Nanobody variants against a GNAT family protein from Micrococcaceae

The starting design was a 124-residue nanobody (VHH) that lay across a helix and a neighbouring strand of its target, a GNAT family protein from Micrococcaceae. All structures and binding effects described here came from computation, and none was measured.

Target sequence, possibly one domain of the protein: MEVLHAATRHVFTSMQQVDRFEGQTREDNIAMRRTFLKCGWVKEAHYREGWPVEGGEPLASVAYAILRRDWETGRTTTFVWEDLVL

Starting nanobody: QVQLQESGGGLEQAGDSLRLSCAASGLTSSLSFTGWFRQAPGKEREFVAYIIDSDGDTYYTNSVKGRFTISRDNAKNTVYLQMNSLKPEDTAVYYCARLRLRVVFSRVKPEFYWGQGTQVTVSS

The predicted pose of the binder on its target:
Amino acid sequence: MEVLHAATRHVFTSMQQVDRFEGQTREDNIAMRRTFLKCGWVKEAHYREGWPVEGGEPLASVAYAILRRDWETGRTTTFVWEDLVL
Amino acid sequence: QVQLQESGGGLEQAGDSLRLSCAASGLTSSLSFTGWFRQAPGKEREFVAYIIDSDGDTYYTNSVKGRFTISRDNAKNTVYLQMNSLKPEDTAVYYCARLRLRVVFSRVKPEFYWGQGTQVTVSS
Repeated sequence: MEVLHAATRHVFTSMQQVDRFEGQTREDNIAMRRTFLKCGWVKEAHYREGWPVEGGEPLASVAYAILRRDWETGRTTTFVWEDLVL
Repeated sequence: QVQLQESGGGLEQAGDSLRLSCAASGLTSSLSFTGWFRQAPGKEREFVAYIIDSDGDTYYTNSVKGRFTISRDNAKNTVYLQMNSLKPEDTAVYYCARLRLRVVFSRVKPEFYWGQGTQVTVSS
């Protein structure tokens, strides 16, 4: 989304104290998820049943964020999804 | 918390002009971006234009550059889309959207708000 791209640039150029810009959307909102990815945002969370749906089963909420360091360098700080094995 | 109401839609002839309004109520003291999107029958919703609340900078999709102008009246908390030289291809439901930026310490969260839409129909 062109507005999200402009907002990301505004946040990191005008709010020097801000280190991360973060948002959530419903798991089936493919258009918004693609917009996050196109703007360089990274999926960071999946909240099972975190989004109530009137007249249906709840859906997951998915969270994305972009870091200042990644916006400035064009790189992606990665993390490991796999949790501890008991 | 922010409510958006579009108005000004209608039936026009090709070459005519029309002005859409988007009035906001609710919280008004936050950093925001206001934009217009449109959706023609059988097509996906597409971006048209946006304006940045803090400095008035604007951006337009290529198909409307030179014909459409986005502007705002801060006293009325209203954003306008002036649509000149209308074409049948501009026929769509036009949606106002606002992206409010919520700052919490070193993090920012976007909040999106949508209007209900206003129909614009352009006949040849």

Residues are numbered sequentially along each chain, without an antibody numbering scheme. The binder's Phe33 in CDR1, framework Phe47, Tyr50 and Tyr59 in CDR2, and Leu99 in CDR3 covered the target's first helix between Glu2 and His10. Further along CDR3, Ser106 and Val108 made backbone hydrogen bonds with the target's Asp19, Arg20 and Glu22, and Arg107 formed a salt bridge with Glu22. The binder's Leu101, Val108 and Pro110 gathered around the target's Phe21.

The first variant, Y59E/L99Y/S106F/F112W, had far weaker predicted binding than the starting design. It could not be placed reliably on the target. The binder's Tyr59 had donated a hydrogen bond to the target's Glu2, where a glutamate could instead be repelled, and the other mutations all added bulk to CDR3. Any of them could have been responsible, and none was kept.

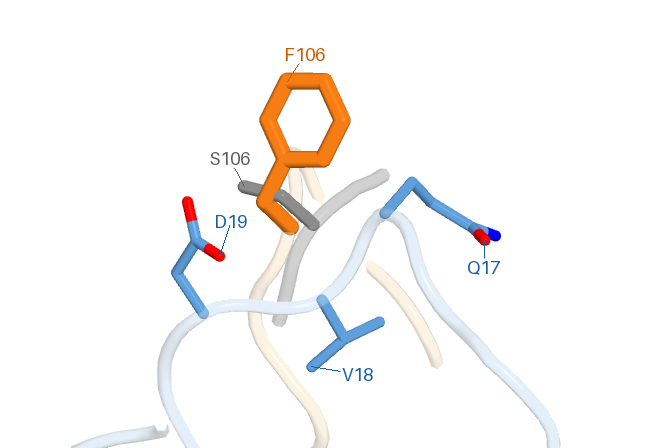
S106F near the target's Gln17, Val18 and Asp19, with the old side chain in gray, the new one in orange and target residues in blue. Dashes in these pictures mark polar contacts in a single prediction; a bond that most other predictions lack is treated as absent in the text.

S106R strengthened predicted binding and became the working design. The binder's Ser106 had made backbone hydrogen bonds with the target's Asp19 and Arg20. Arginine kept the bond to Asp19, lay against that residue and formed a salt bridge with it, while the binder's Leu99 gained contact with the target's Leu4. A long, positively charged side chain plausibly suited this acidic spot on the target's loop.

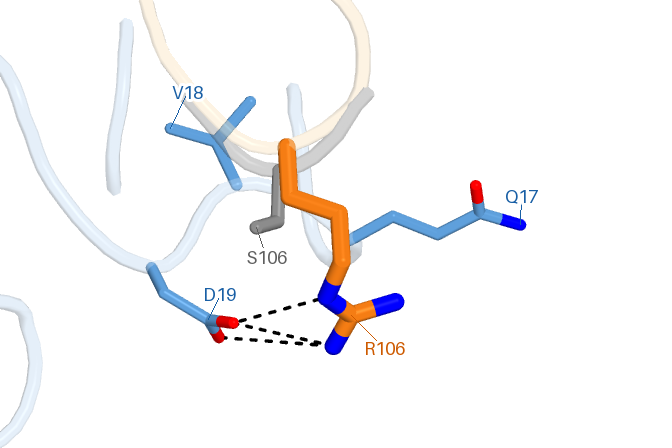
S106R beside the target's Gln17, Val18 and Asp19.

With R106V/P110Y/F112Y, predicted binding fell far below that of the working design. No dependable bound structure emerged. The variant gave up the arginine facing the target's Asp19, put a large ring where Pro110 had met the target's Phe21, Gly23 and Trp41, and added a hydroxyl to Phe112 beside the target's Met32. This comparison could not separate those effects.

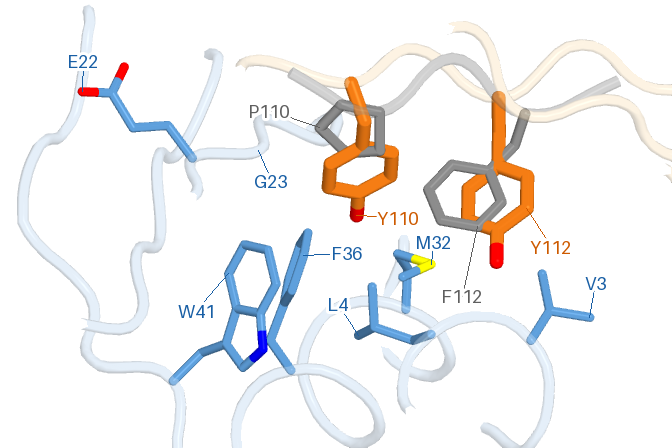
P110Y and F112Y with target residues including Gly23, Met32, Phe36 and Trp41.

Y50L left predicted binding about the same and was not adopted. In CDR2, tyrosine had touched the target's Val3 and Ala6, whereas leucine reached only Val3. The binder's Phe33 also lost contact with Val3, and its Leu99 with Leu4. These losses had little apparent cost, suggesting that an aromatic ring was not essential at position 50.

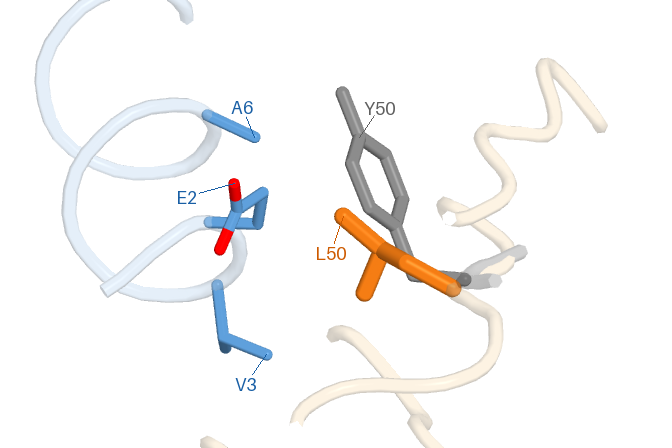
Y50L next to the target's Glu2, Val3 and Ala6.

L99N/L101K/V103L/R107N weakened predicted binding sharply. The modelling gave no trustworthy placement. The binder's Leu99 had rested on the target's Val3 and Leu4, and Leu101 on Phe21, so polar replacements probably suited those surfaces poorly. Asparagine at 107 also could not preserve the salt bridge to the target's Glu22. Val103 had only grazed the target's Met15, but no mutation's share was isolated.

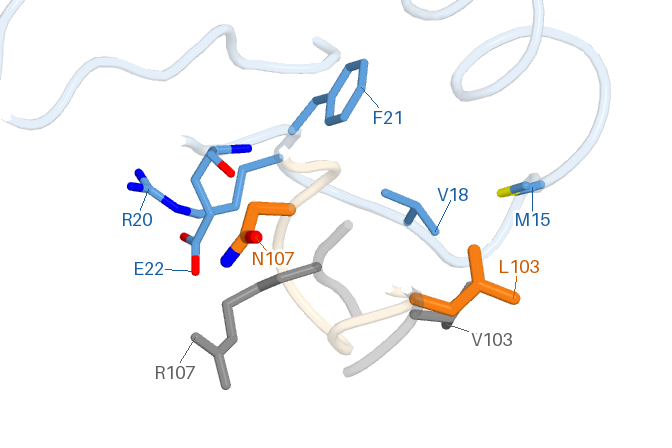
R107N and V103L laid onto the earlier design's pose, near the target's Met15, Arg20, Phe21 and Glu22.

R106V alone made predicted binding far weaker. Its position on the target was uncertain, leaving no new contacts to interpret. Valine could not form the salt bridge to the target's Asp19, but neither had the original serine, which gave a plausible complex. One inference is that a hydrophobic side chain branching close to the backbone fitted badly at this polar spot. This mutation could by itself have accounted for the loss with R106V/P110Y/F112Y.

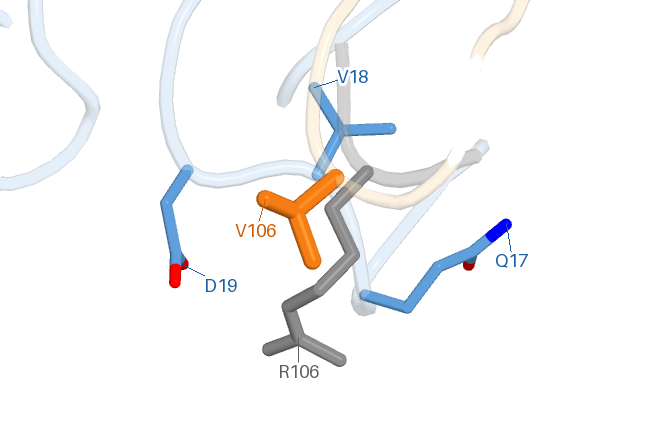
R106V beside the target's Gln17, Val18 and Asp19.

P110L gave stronger predicted binding and was carried into the working design. Proline had touched the target's Phe21, Gly23 and Trp41. Leucine kept Phe21 and Trp41, reached Phe36, and made a backbone hydrogen bond with Glu22. Unlike proline, it has a backbone NH to donate, so it probably both extended the strand pairing and filled the aromatic patch better. Peripheral contacts shifted too, with the binder's Val103 gaining the target's Met15 as Leu31 lost it.

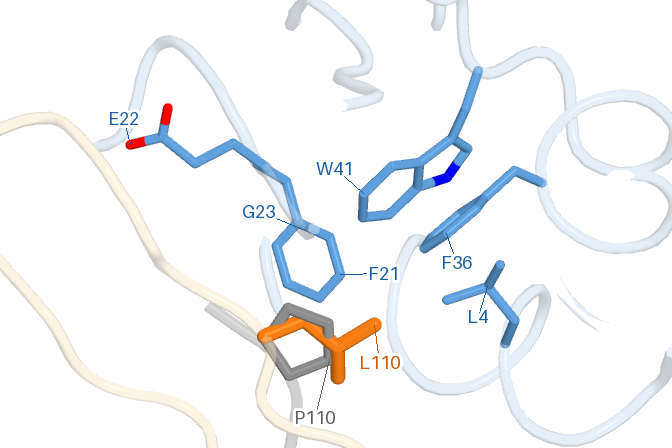
P110L among target residues including Phe21, Glu22, Phe36 and Trp41.

Predicted binding grew stronger with F33I/S54D/V103P, and all three mutations were kept. In CDR2, Ser54 had only brushed the target's His10, whereas aspartate lay against it and formed a hydrogen bond. The binder's Ile52 also met His10, and Tyr50 gained a hydrogen bond to the target's Arg9. In CDR1, Ile33 touched the target's Val3 and Ala7, where phenylalanine had covered Ala6, Ala7 and His10. Pro103 gave up valine's contact with the target's Met15. Closer engagement of the helix by CDR2 was a plausible explanation, though the mutations were not tested separately.

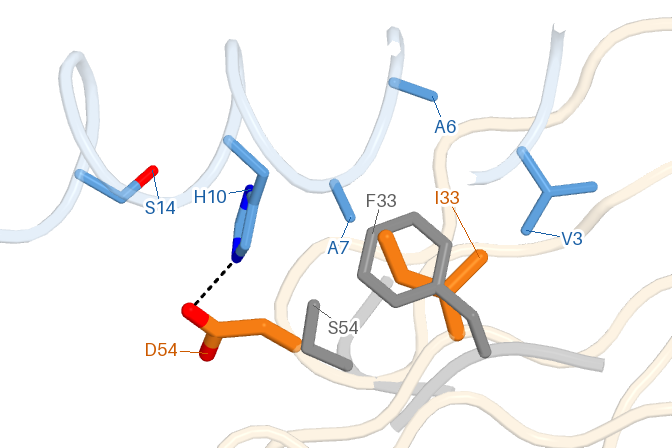
F33I and S54D along the target's Val3, Ala6, Ala7, His10 and Ser14.

S29D/I33L/K109V/F112I also strengthened predicted binding and became the working design. Leu33 sat on the target's Ala6 and Ala7, where isoleucine had touched Val3 and Ala7. Ile112 reached the target's Met32, which phenylalanine had not steadily contacted in the preceding working design. Val109 lay against the target's Glu22 as lysine had, and position 29 had no lasting contact either way. Better hydrophobic fit may have helped, but the gain belonged to the combination.

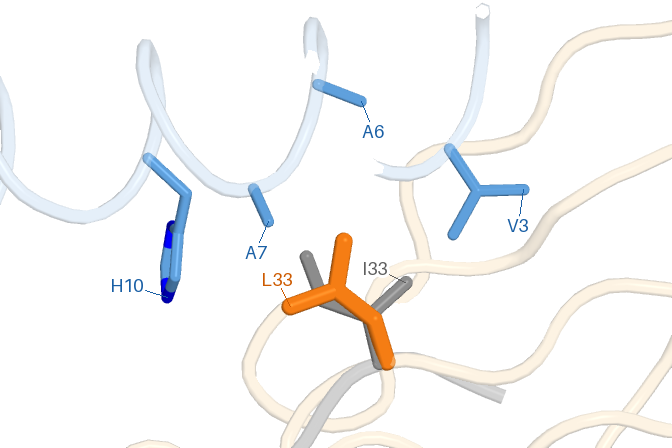
I33L facing the target's Val3, Ala6, Ala7 and His10.

For L99I/R107Y/V109S/L110V, predicted binding was much weaker. The complex still formed in the model, with Ile99 touching the target's Ala7 as well as Val3, and Ser109 hydrogen bonding to Glu22. However, Tyr107 stayed against the target's Arg20 and Glu22 without the salt bridge, and the shorter Val110 no longer reached Phe36. Those losses may have outweighed the additions, although neither was tested alone.

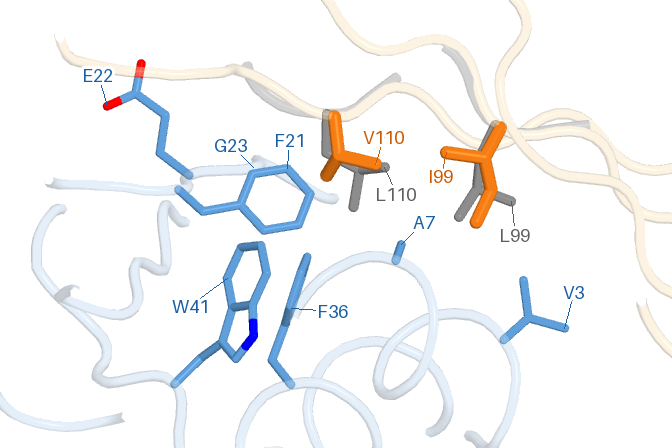
L110V and L99I with target residues including Val3, Ala7, Phe21, Phe36 and Trp41.

L110R caused a large drop in predicted binding. Arginine kept the backbone hydrogen bond to the target's Glu22 and still touched Phe21 and Phe36, but exchanged Trp41 for Met32. The binder's Val109 lost contact with Glu22, and Ile112 with Met32. The likely problem was a long, charged side chain in a hydrophobic patch, unsettling its neighbours. Keeping the backbone bond was evidently not enough.

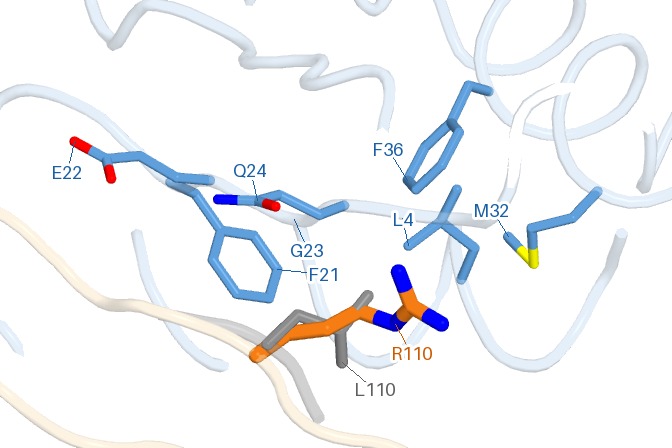
L110R among target residues including Phe21, Glu22, Met32 and Phe36.

L33I/L99I/R107L/V108H was predicted to bind far more weakly. It found no convincing position on the target. The binder's Val108 had nestled against the target's Val11, Val18 and Phe21, where a larger, polar histidine might fit poorly, and Leu107 could not form the salt bridge to Glu22. Isoleucine at 33 or 99 had appeared in earlier modelled complexes, making the other mutations likelier, though unproven, causes.

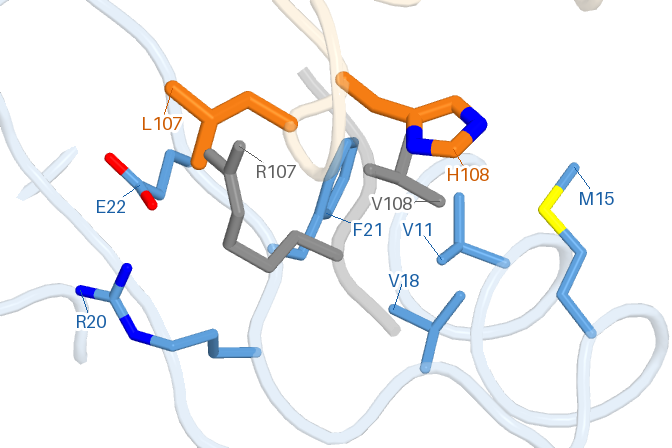
V108H and R107L near target residues including Val11, Val18, Arg20, Phe21 and Glu22.

R106K made essentially no difference to predicted binding, and arginine stayed. Lysine preserved the backbone hydrogen bond to the target's Asp19 but showed no salt bridge. That specific pairing therefore seemed dispensable, and a flexible, positively charged side chain near the aspartate may have been sufficient.

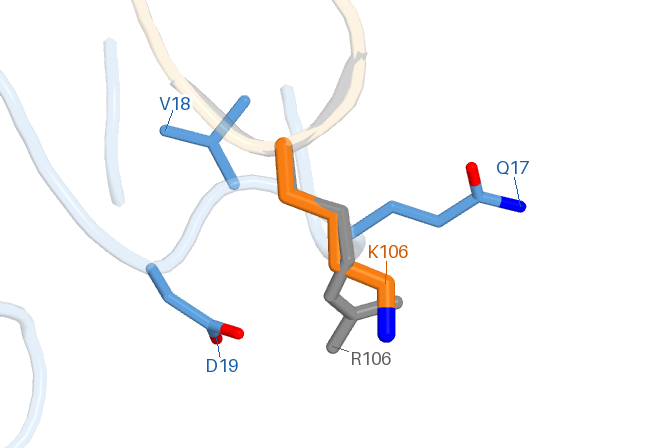
R106K beside the target's Gln17, Val18 and Asp19.

L101I left predicted binding far weaker. The binder's leucine had touched both Val11 on the target's helix and Phe21 on its strand, while isoleucine retained only Val11. The two side chains are alike in size and hydrophobicity, so shape was the likely cause. Branching nearer the backbone seemed to leave isoleucine unable to span the gap.

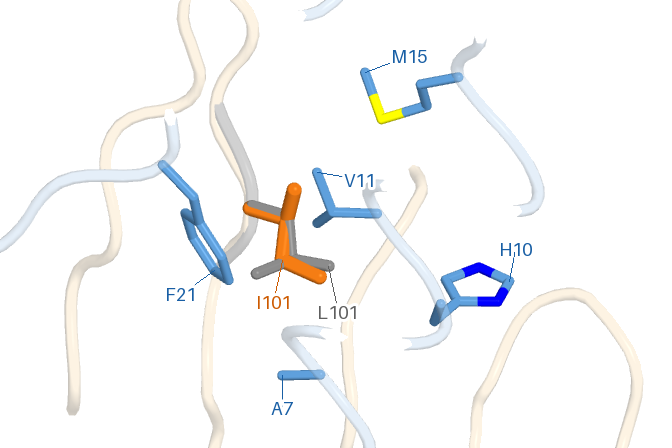
L101I near the target's Ala7, His10, Val11, Met15 and Phe21.

Predicted binding was also much weaker with V108P. No reliable complex was obtained. The binder's valine had combined hydrophobic contact with the target's Val11, Val18 and Phe21 with backbone hydrogen bonds to Arg20 and Glu22. Proline lacks the backbone NH and restricts the chain's shape, so it probably broke the strand pairing at its centre.

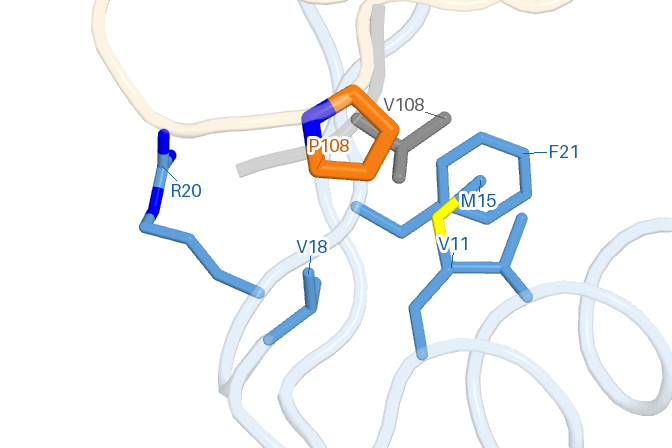
V108P with the target's Val11, Met15, Val18, Arg20 and Phe21.

V109F kept predicted binding roughly level and was not retained. Phenylalanine lay against the target's Glu22 just as valine had. The binder's Arg106 gained contact with Asp19 and a backbone hydrogen bond to Arg20, while Arg107 lost some contact with Glu22 and came close to the like-charged Arg20. These shifts may have offset each other, and position 109 appeared to have room for a larger side chain.

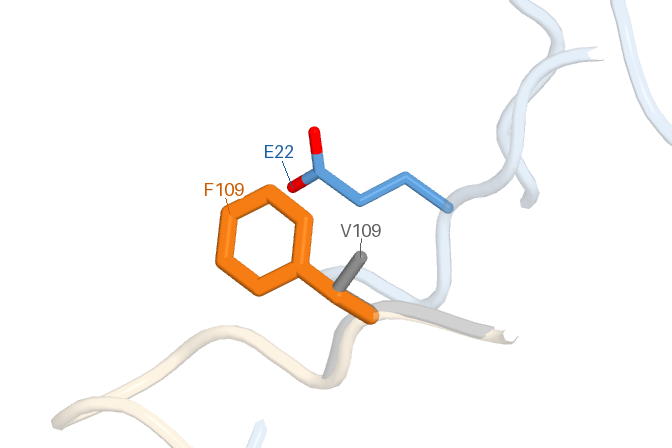
V109F beside the target's Glu22.

With L33G/R106S/L110R, predicted binding weakened greatly. The variant had no well-defined placement. Glycine removed the side chain covering the target's Ala6 and Ala7, and serine undid the earlier gain beside Asp19. L110R had already been very costly alone, so the result said little about the other mutations.

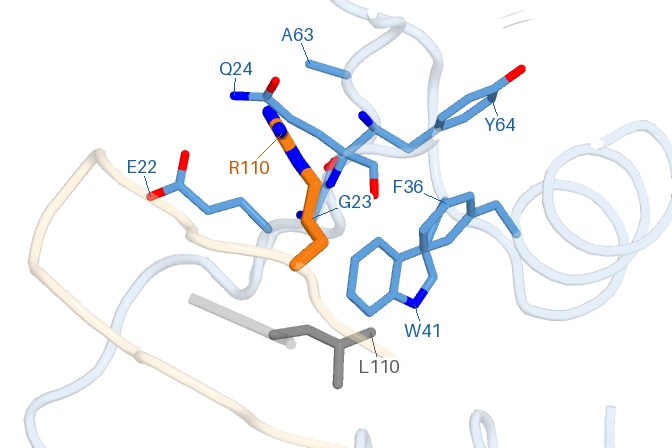
L110R laid onto the earlier design's pose, near target residues including Glu22, Gly23, Phe36 and Trp41.

The best design overall was the working design reached with S29D/I33L/K109V/F112I. Relative to the start it carried S29D/F33L/S54D/V103P/S106R/K109V/P110L/F112I. Its predicted binding was far stronger, and its interface was modelled with confidence.

Final nanobody: QVQLQESGGGLEQAGDSLRLSCAASGLTDSLSLTGWFRQAPGKEREFVAYIIDDDGDTYYTNSVKGRFTISRDNAKNTVYLQMNSLKPEDTAVYYCARLRLRPVFRRVVLEIYWGQGTQVTVSS

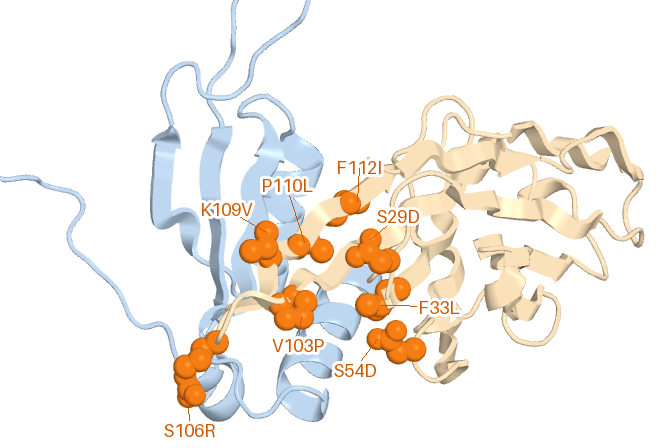
The whole final complex, with the target in pale blue, the binder in pale orange and side chains that differ from the start as orange spheres.

The predictions favored a CDR3 that paired its backbone with the target's Asp19 to Glu22 and set well-shaped aliphatic side chains around Phe21. On the binder, that meant leucine at 101 spanning the target's Val11 and Phe21, valine at 108 against Val11, Val18 and Phe21, and leucine at 110 reaching Phe21, Phe36 and Trp41. Arginine or lysine suited position 106 beside the target's Asp19. Arg107 paired with the target's Glu22, and every variant replacing it had much weaker predicted binding, though always alongside other mutations.

Along the target's first helix, the best model placed the binder's Leu33, Phe37, Phe47, Tyr50 and Leu99 over the patch formed by Val3, Ala6 and Ala7, with Asp54 hydrogen bonding to His10. The binder's Ile112 covered the target's Met32. Support for these choices was less direct, and binder positions 50 and 109 each tolerated another hydrophobic residue. The predictions argued most clearly against isoleucine at 101, valine at 106, proline at 108 and arginine at 110.